# Fitting a nanobody to reactive intermediate/imine deaminase

The surface this nanobody covers on reactive intermediate/imine deaminase consists mostly of loops, alongside a strand near the target's N-terminus. All structures and outcomes here are computed predictions, not measurements.

Target sequence: MKEVLFSKDAPVPIGPYSQAIKTGNLIFLSGQIGINPSTGSLFTTLEEQFHQIMKNIQAILKISNASLDSIIKTTIFITNMSEFPQINDLYKQYFTSSFPARSTVEVSKLPKSALIEIEAIAWAP

Starting nanobody: QVQLQESGGGLVQAGGSLRLSCTTSGFTISTGVLSWFRQAPGEEREFVGAIIGSPGAADYADSVKGRFTISRDNAKNTFYLQMNSLKTEDTAVYYCAAMYPGGTVAESNYQYWGQGTQVTVSS

Numbering is sequential along each chain, not by an antibody scheme. Each mutant is built on and compared with the current lead, initially the starting nanobody.

## 1. D59Q

Q: Does D59Q damage binding to the target?

A: It does; predicted binding suffers. Asp59 in CDR2 lies against target Phe6, Ser7 and Lys8, hydrogen-bonding to the Lys8 backbone. The mutant cannot be placed reliably, perhaps because longer glutamine misaligns that bond.

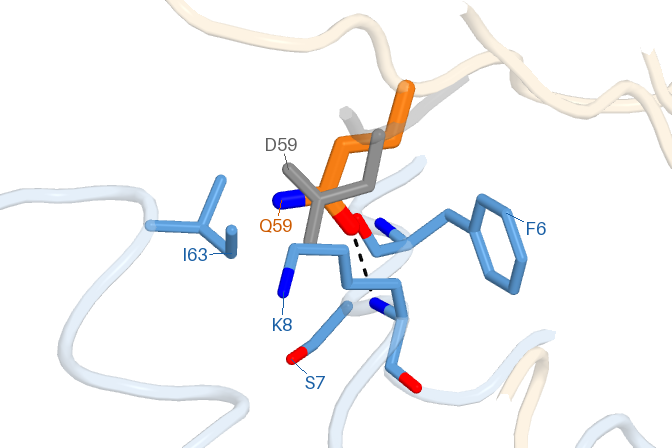
D59Q, old side chain gray and new orange, with target Phe6, Ser7, Lys8 and Ile63 in blue. Each close-up shows one of several predicted models, with close polar atoms joined by dashes; the text counts only contacts that most of the models share.

## 2. M99Y

Q: Would M99Y bind more weakly than the current lead, or more strongly?

A: More weakly, by prediction. Met99 in CDR3 only grazes target Val12. Tyrosine leaves the binding orientation uncertain, and its bulk may disturb the loop.

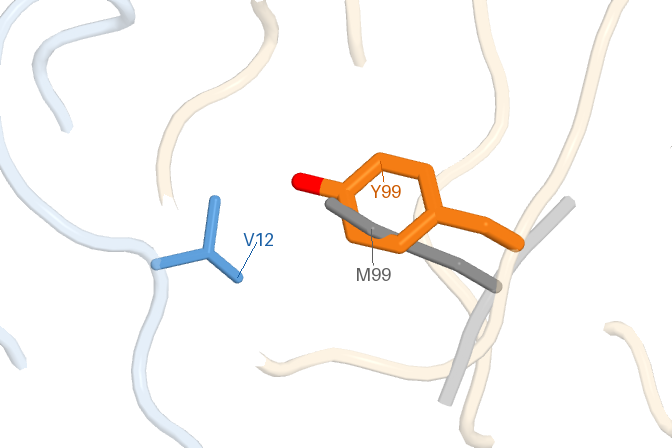
M99Y with target Val12.

## 3. I52L

Q: If I introduce I52L, does binding go down?

A: No, predicted binding goes up. Both side chains at this CDR2 position rest against target Phe6, so the contacts do not explain the gain, though leucine's branching may suit the ring better. I52L is carried forward.

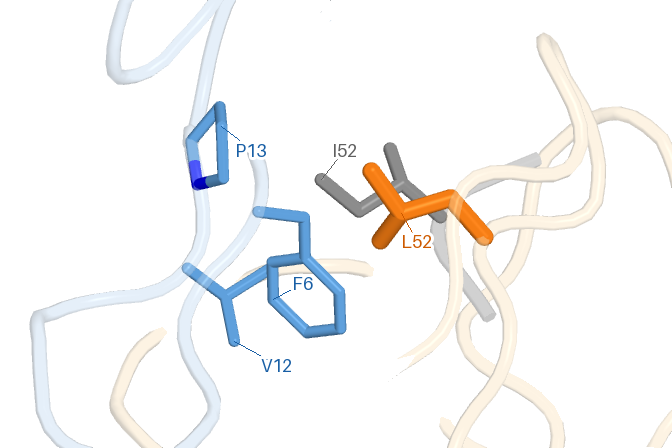
I52L with target Phe6, Val12 and Pro13.

## 4. A57V+A58V+D59W

Q: What does A57V+A58V+D59W do to the interaction?

A: It greatly loosens the modelled interaction. In CDR2, Ala57 meets target Val4, Ala58 brushes target Phe6, and Asp59 bonds to the target backbone. No convincing complex remains. Crowding is plausible, but no single substitution can be blamed.

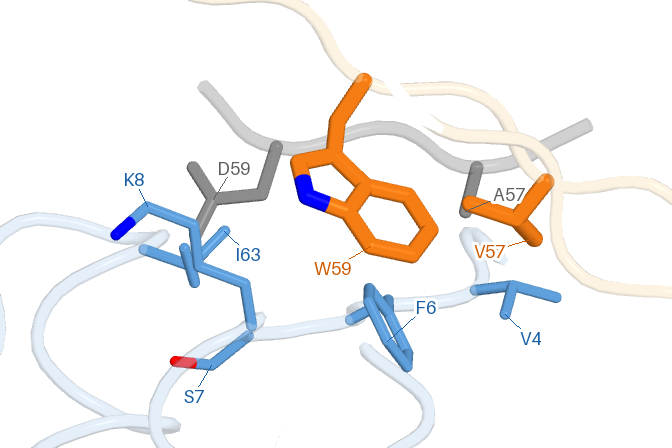
D59W and A57V with target Val4, Phe6 and Lys8.

## 5. G103Y

Q: Is G103Y damaging to binding?

A: It is; predicted binding suffers badly. Gly103 in CDR3 shares a backbone-to-backbone hydrogen bond with target Val12. The mutant has no dependable placement, suggesting that this lead cannot readily accommodate the ring.

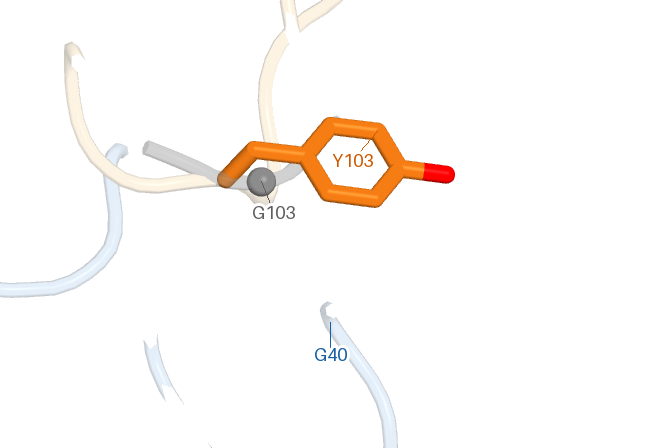
G103Y with target Gly40.

## 6. G103L

Q: Would G103L make binding weaker or stronger?

A: Much weaker, the prediction says. Binder Leu103 keeps the backbone bond to target Val12, and binder Gly102 gains one too, so the contacts do not explain the decline.

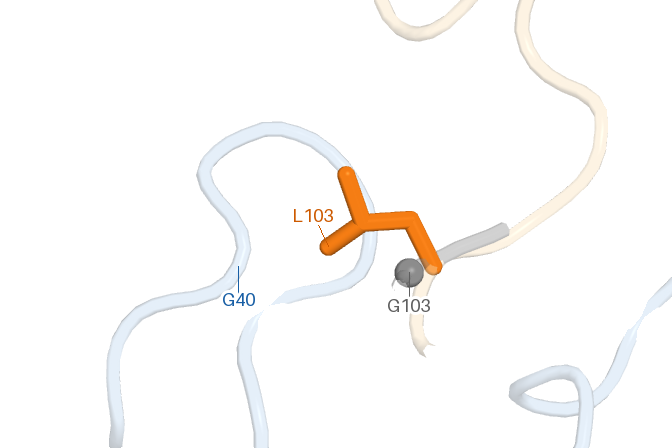
G103L with target Gly40.

## 7. P101Q

Q: If I introduce P101Q, does binding drop?

A: No, predicted binding holds steady. Pro101 in CDR3 skims target Val12, Pro13 and Ile14; glutamine skims only Ile14. Binder Val33 and Leu52 gain contact with target Ile14 and Pro13, respectively, without net benefit. P101Q is not kept.

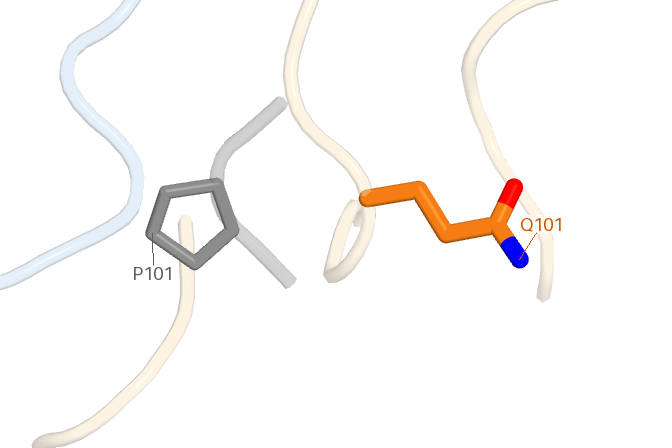
P101Q, with the old binder laid onto the new pose and no target residue close enough to draw.

## 8. V33I+P55M+G103Y

Q: What does V33I+P55M+G103Y do to the interaction?

A: It tightens the modelled interaction. Ile33 in CDR1 presses against target Val12, which valine scarcely reaches, while Met55 in CDR2 retains proline's contact with target Val4. Binder Tyr103 keeps the backbone bond and nestles among target Pro11, Ile14, Ile35, Gly40 and Lys112, largely nonpolar surroundings suited to a ring. Binder Thr104 and Val105 lose their packing against target Pro37 and Lys8, respectively.

Since G103Y alone fares badly, tyrosine apparently needs one or both companions. All three substitutions are carried forward.

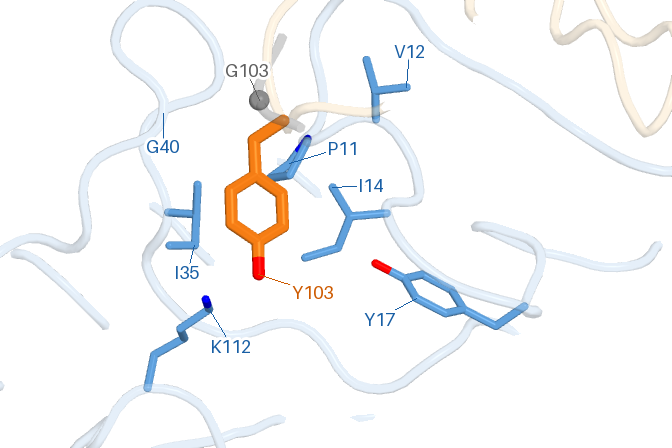
G103Y with target Pro11, Ile14, Ile35, Gly40 and Lys112.

## 9. Y103V

Q: Does Y103V harm binding?

A: It does; predicted binding falls sharply. Valine preserves the backbone bond to target Val12 but loses tyrosine's packing, probably being too short to fill the pocket. Binder Thr104 and Val105 recover their earlier contacts without making up the loss.

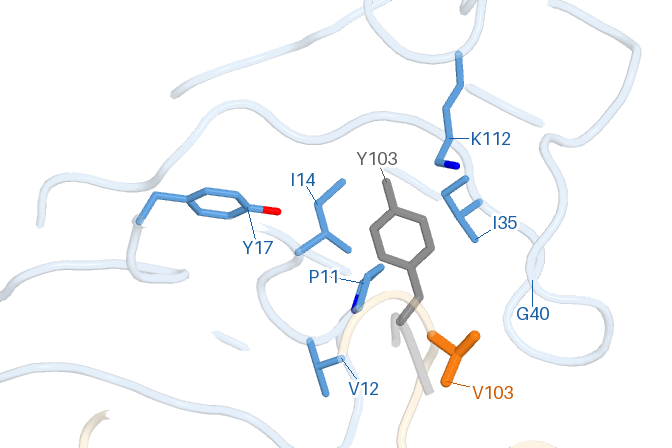
Y103V with target Pro11, Val12, Ile14 and Ile35.

## 10. T31S

Q: Would T31S bind more weakly than the current lead, or more strongly?

A: Probably neither; the predictions are roughly equal. Neither residue at this CDR1 position consistently touches the target, so the lost methyl group seems unimportant. The lead keeps Thr31.

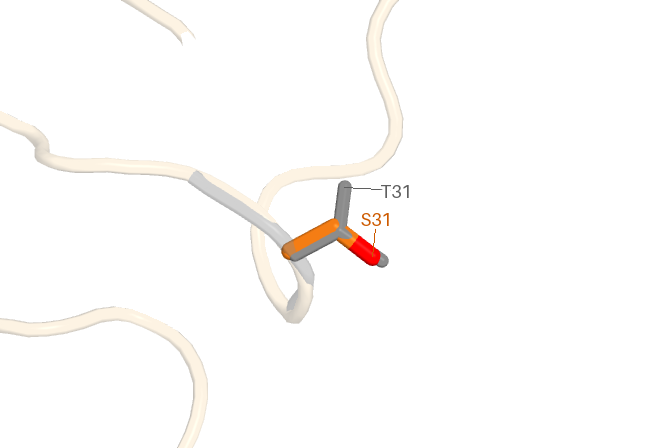
T31S, with no target residue close enough to draw.

## 11. T104L

Q: If I introduce T104L, does binding go down?

A: Yes, predicted binding drops steeply. Thr104 in CDR3 hydrogen-bonds to the backbone of target Pro37 and Ser38. Leucine, lacking a hydroxyl, instead leans on target Pro11 and Pro37, while binder Val105 regains packing against target Lys8. Nonpolar contact seems a poor replacement for those bonds.

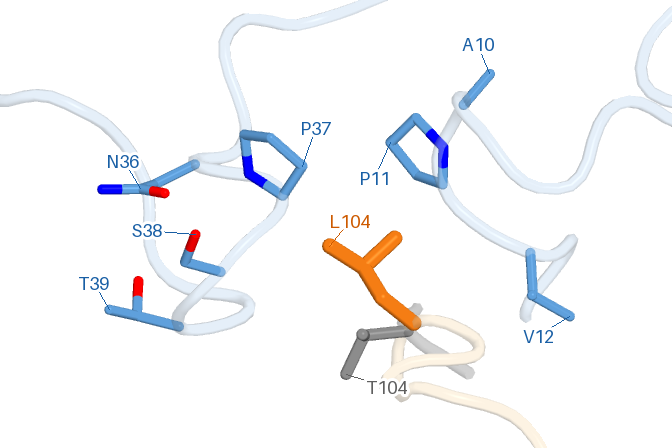
T104L with target Pro11, Pro37 and Ser38.

## 12. Y103Q

Q: How does Y103Q affect the interaction?

A: It loosens the computed interaction greatly. Glutamine keeps the backbone bond and reaches target Ile35 and Gly40, but loses Pro11, Ile14 and Lys112. Binder Thr104 also loses its bond to target Pro37. A flexible polar chain probably fills this pocket poorly.

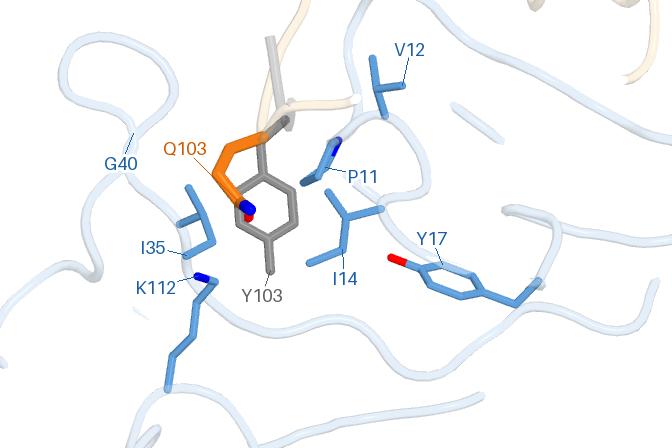
Y103Q with target Pro11, Ile14, Ile35, Gly40 and Lys112.

## 13. D59N+Y103F+V105K

Q: Does D59N+Y103F+V105K damage binding?

A: It does; predicted binding suffers severely, with no trustworthy arrangement of the complex. The binder loses Asp59's charge near target Lys8 and Asp9, and Tyr103's hydroxyl at the pocket. It also gains a positive charge where Val105 brushes target Lys8 and Val12. Repulsion from Lys8 is possible, but the effects cannot be separated.

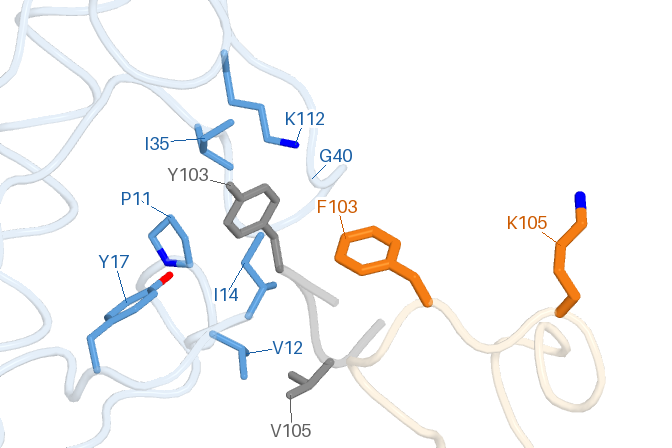
Y103F and V105K, laid onto the earlier design's pose, with target Pro11, Val12 and Ile14.

## 14. Y103R

Q: Would Y103R weaken binding or strengthen it?

A: It is expected to weaken it greatly. Binder Tyr103 sits among nonpolar target residues and Lys112, whereas the arginine mutant cannot be placed with confidence. Burying a positive charge beside that lysine is probably costly.

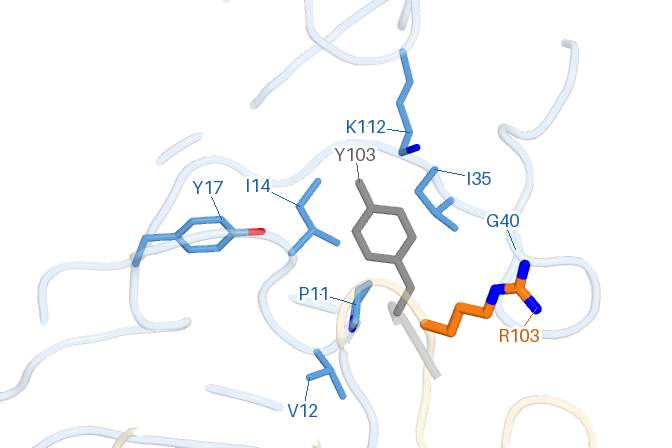
Y103R with target Ile14, Ile35 and Lys112.

## 15. A57Y

Q: If I introduce A57Y, does binding fall?

A: Yes, predicted binding plunges. Binder Ala57 fits against target Val4, and tyrosine leaves no reliable binding arrangement. Space beside this strand may be too tight for a ring.

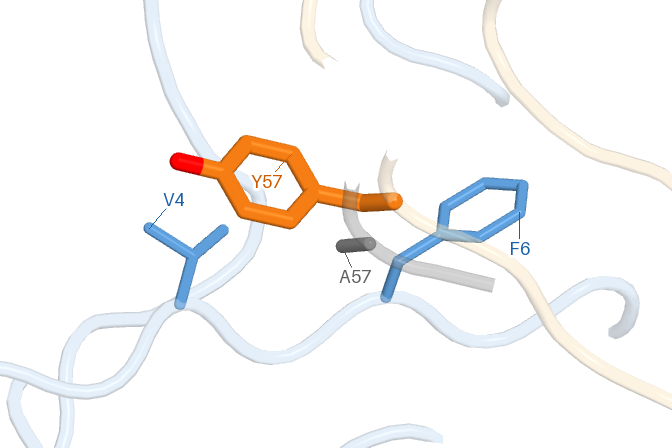
A57Y with target Val4 and Phe6.

## 16. L52D

Q: What does L52D do to the interaction?

A: It loosens the modelled interaction drastically. Binder Leu52 covers target Phe6 and Pro13; with aspartate, the nanobody's position becomes uncertain. This hydrophobic patch likely offers a carboxylate nothing in exchange for shedding water.

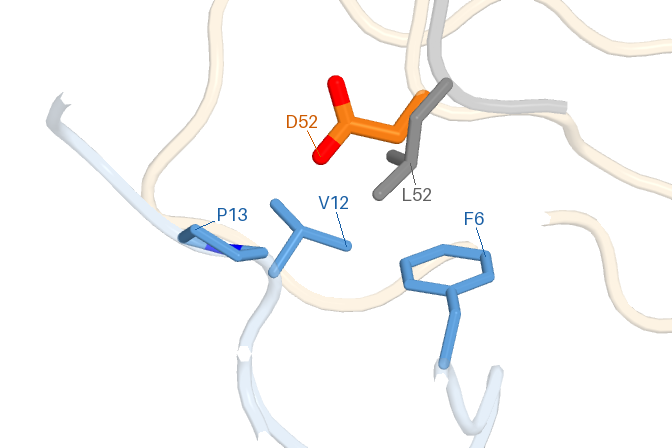
L52D with target Phe6, Val12 and Pro13.

## 17. M99A

Q: Does M99A damage binding?

A: It doesn't; predicted binding improves. Neither residue holds a steady target contact here, but binder Pro101 now settles against target Ile14. A smaller side chain may let CDR3 seat better, consistent with the setback from bulky M99Y. M99A is carried forward.

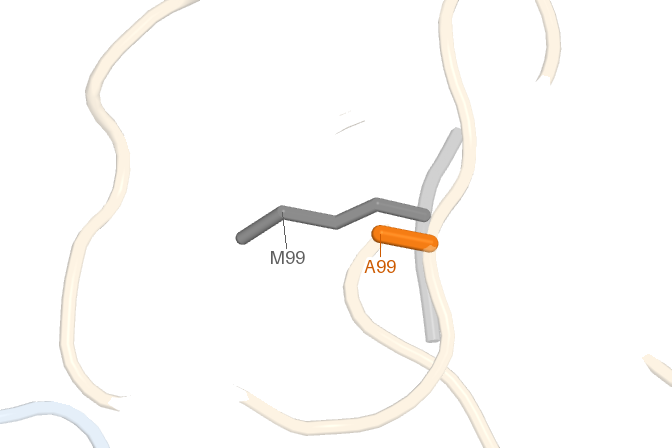
M99A, with no target residue close enough to draw.

## 18. Y103I

Q: Would Y103I bind more weakly than the current lead, or more strongly?

A: Far more weakly, by prediction. Isoleucine retains the backbone bond and contacts with target Pro11, Ile14, Ile35 and Gly40, but misses Lys112. Binder Pro101 also loses target Ile14. Hydrophobicity apparently cannot replace tyrosine's reach and shape.

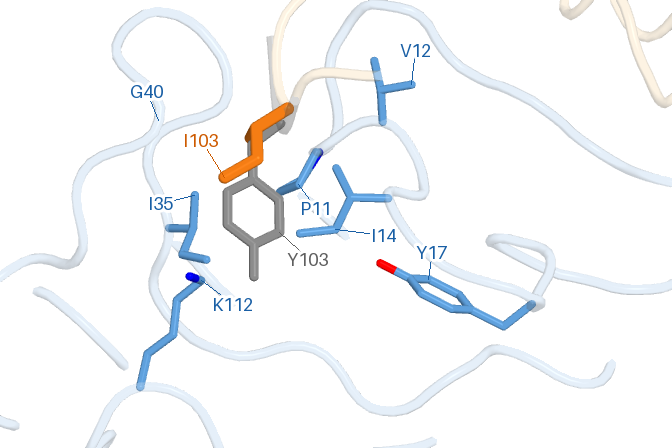
Y103I with target Pro11, Ile14, Ile35, Gly40 and Lys112.

## What this target wants

The best design carries V33I+I52L+P55M+M99A+G103Y. It is predicted to bind far better than the start, with a confidently modelled interface.

Final nanobody: QVQLQESGGGLVQAGGSLRLSCTTSGFTISTGILSWFRQAPGEEREFVGAILGSMGAADYADSVKGRFTISRDNAKNTFYLQMNSLKTEDTAVYYCAAAYPGYTVAESNYQYWGQGTQVTVSS

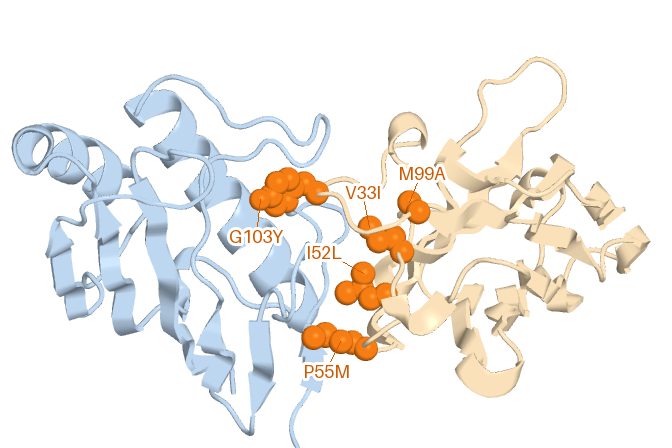
The final complex, target pale blue and binder pale orange, with side chains that differ from the start as orange spheres.

In CDR3, the predictions favor Tyr103 filling the pocket between target Pro11, Ile14, Ile35, Gly40 and Lys112, its backbone bonded to target Val12. That preference appears only alongside binder Ile33, against target Val12, and binder Met55, against target Val4 and Ser18. They also favor a hydroxyl at binder position 104 for the target's Pro37 backbone, and a small residue at binder position 99.

In CDR2, they favor hydrophobic Leu52 over target Phe6 and Pro13, small Ala57 beside target Val4 and Phe6, and short, polar Asp59 bonding to the backbone of target Lys8. Framework Phe47 also contacts that lysine.

The predictions argue against bulk at binder positions 57 and 99, a negative charge at 52, a longer side chain at 59, a purely nonpolar one at 104, and replacing Tyr103 once it is seated.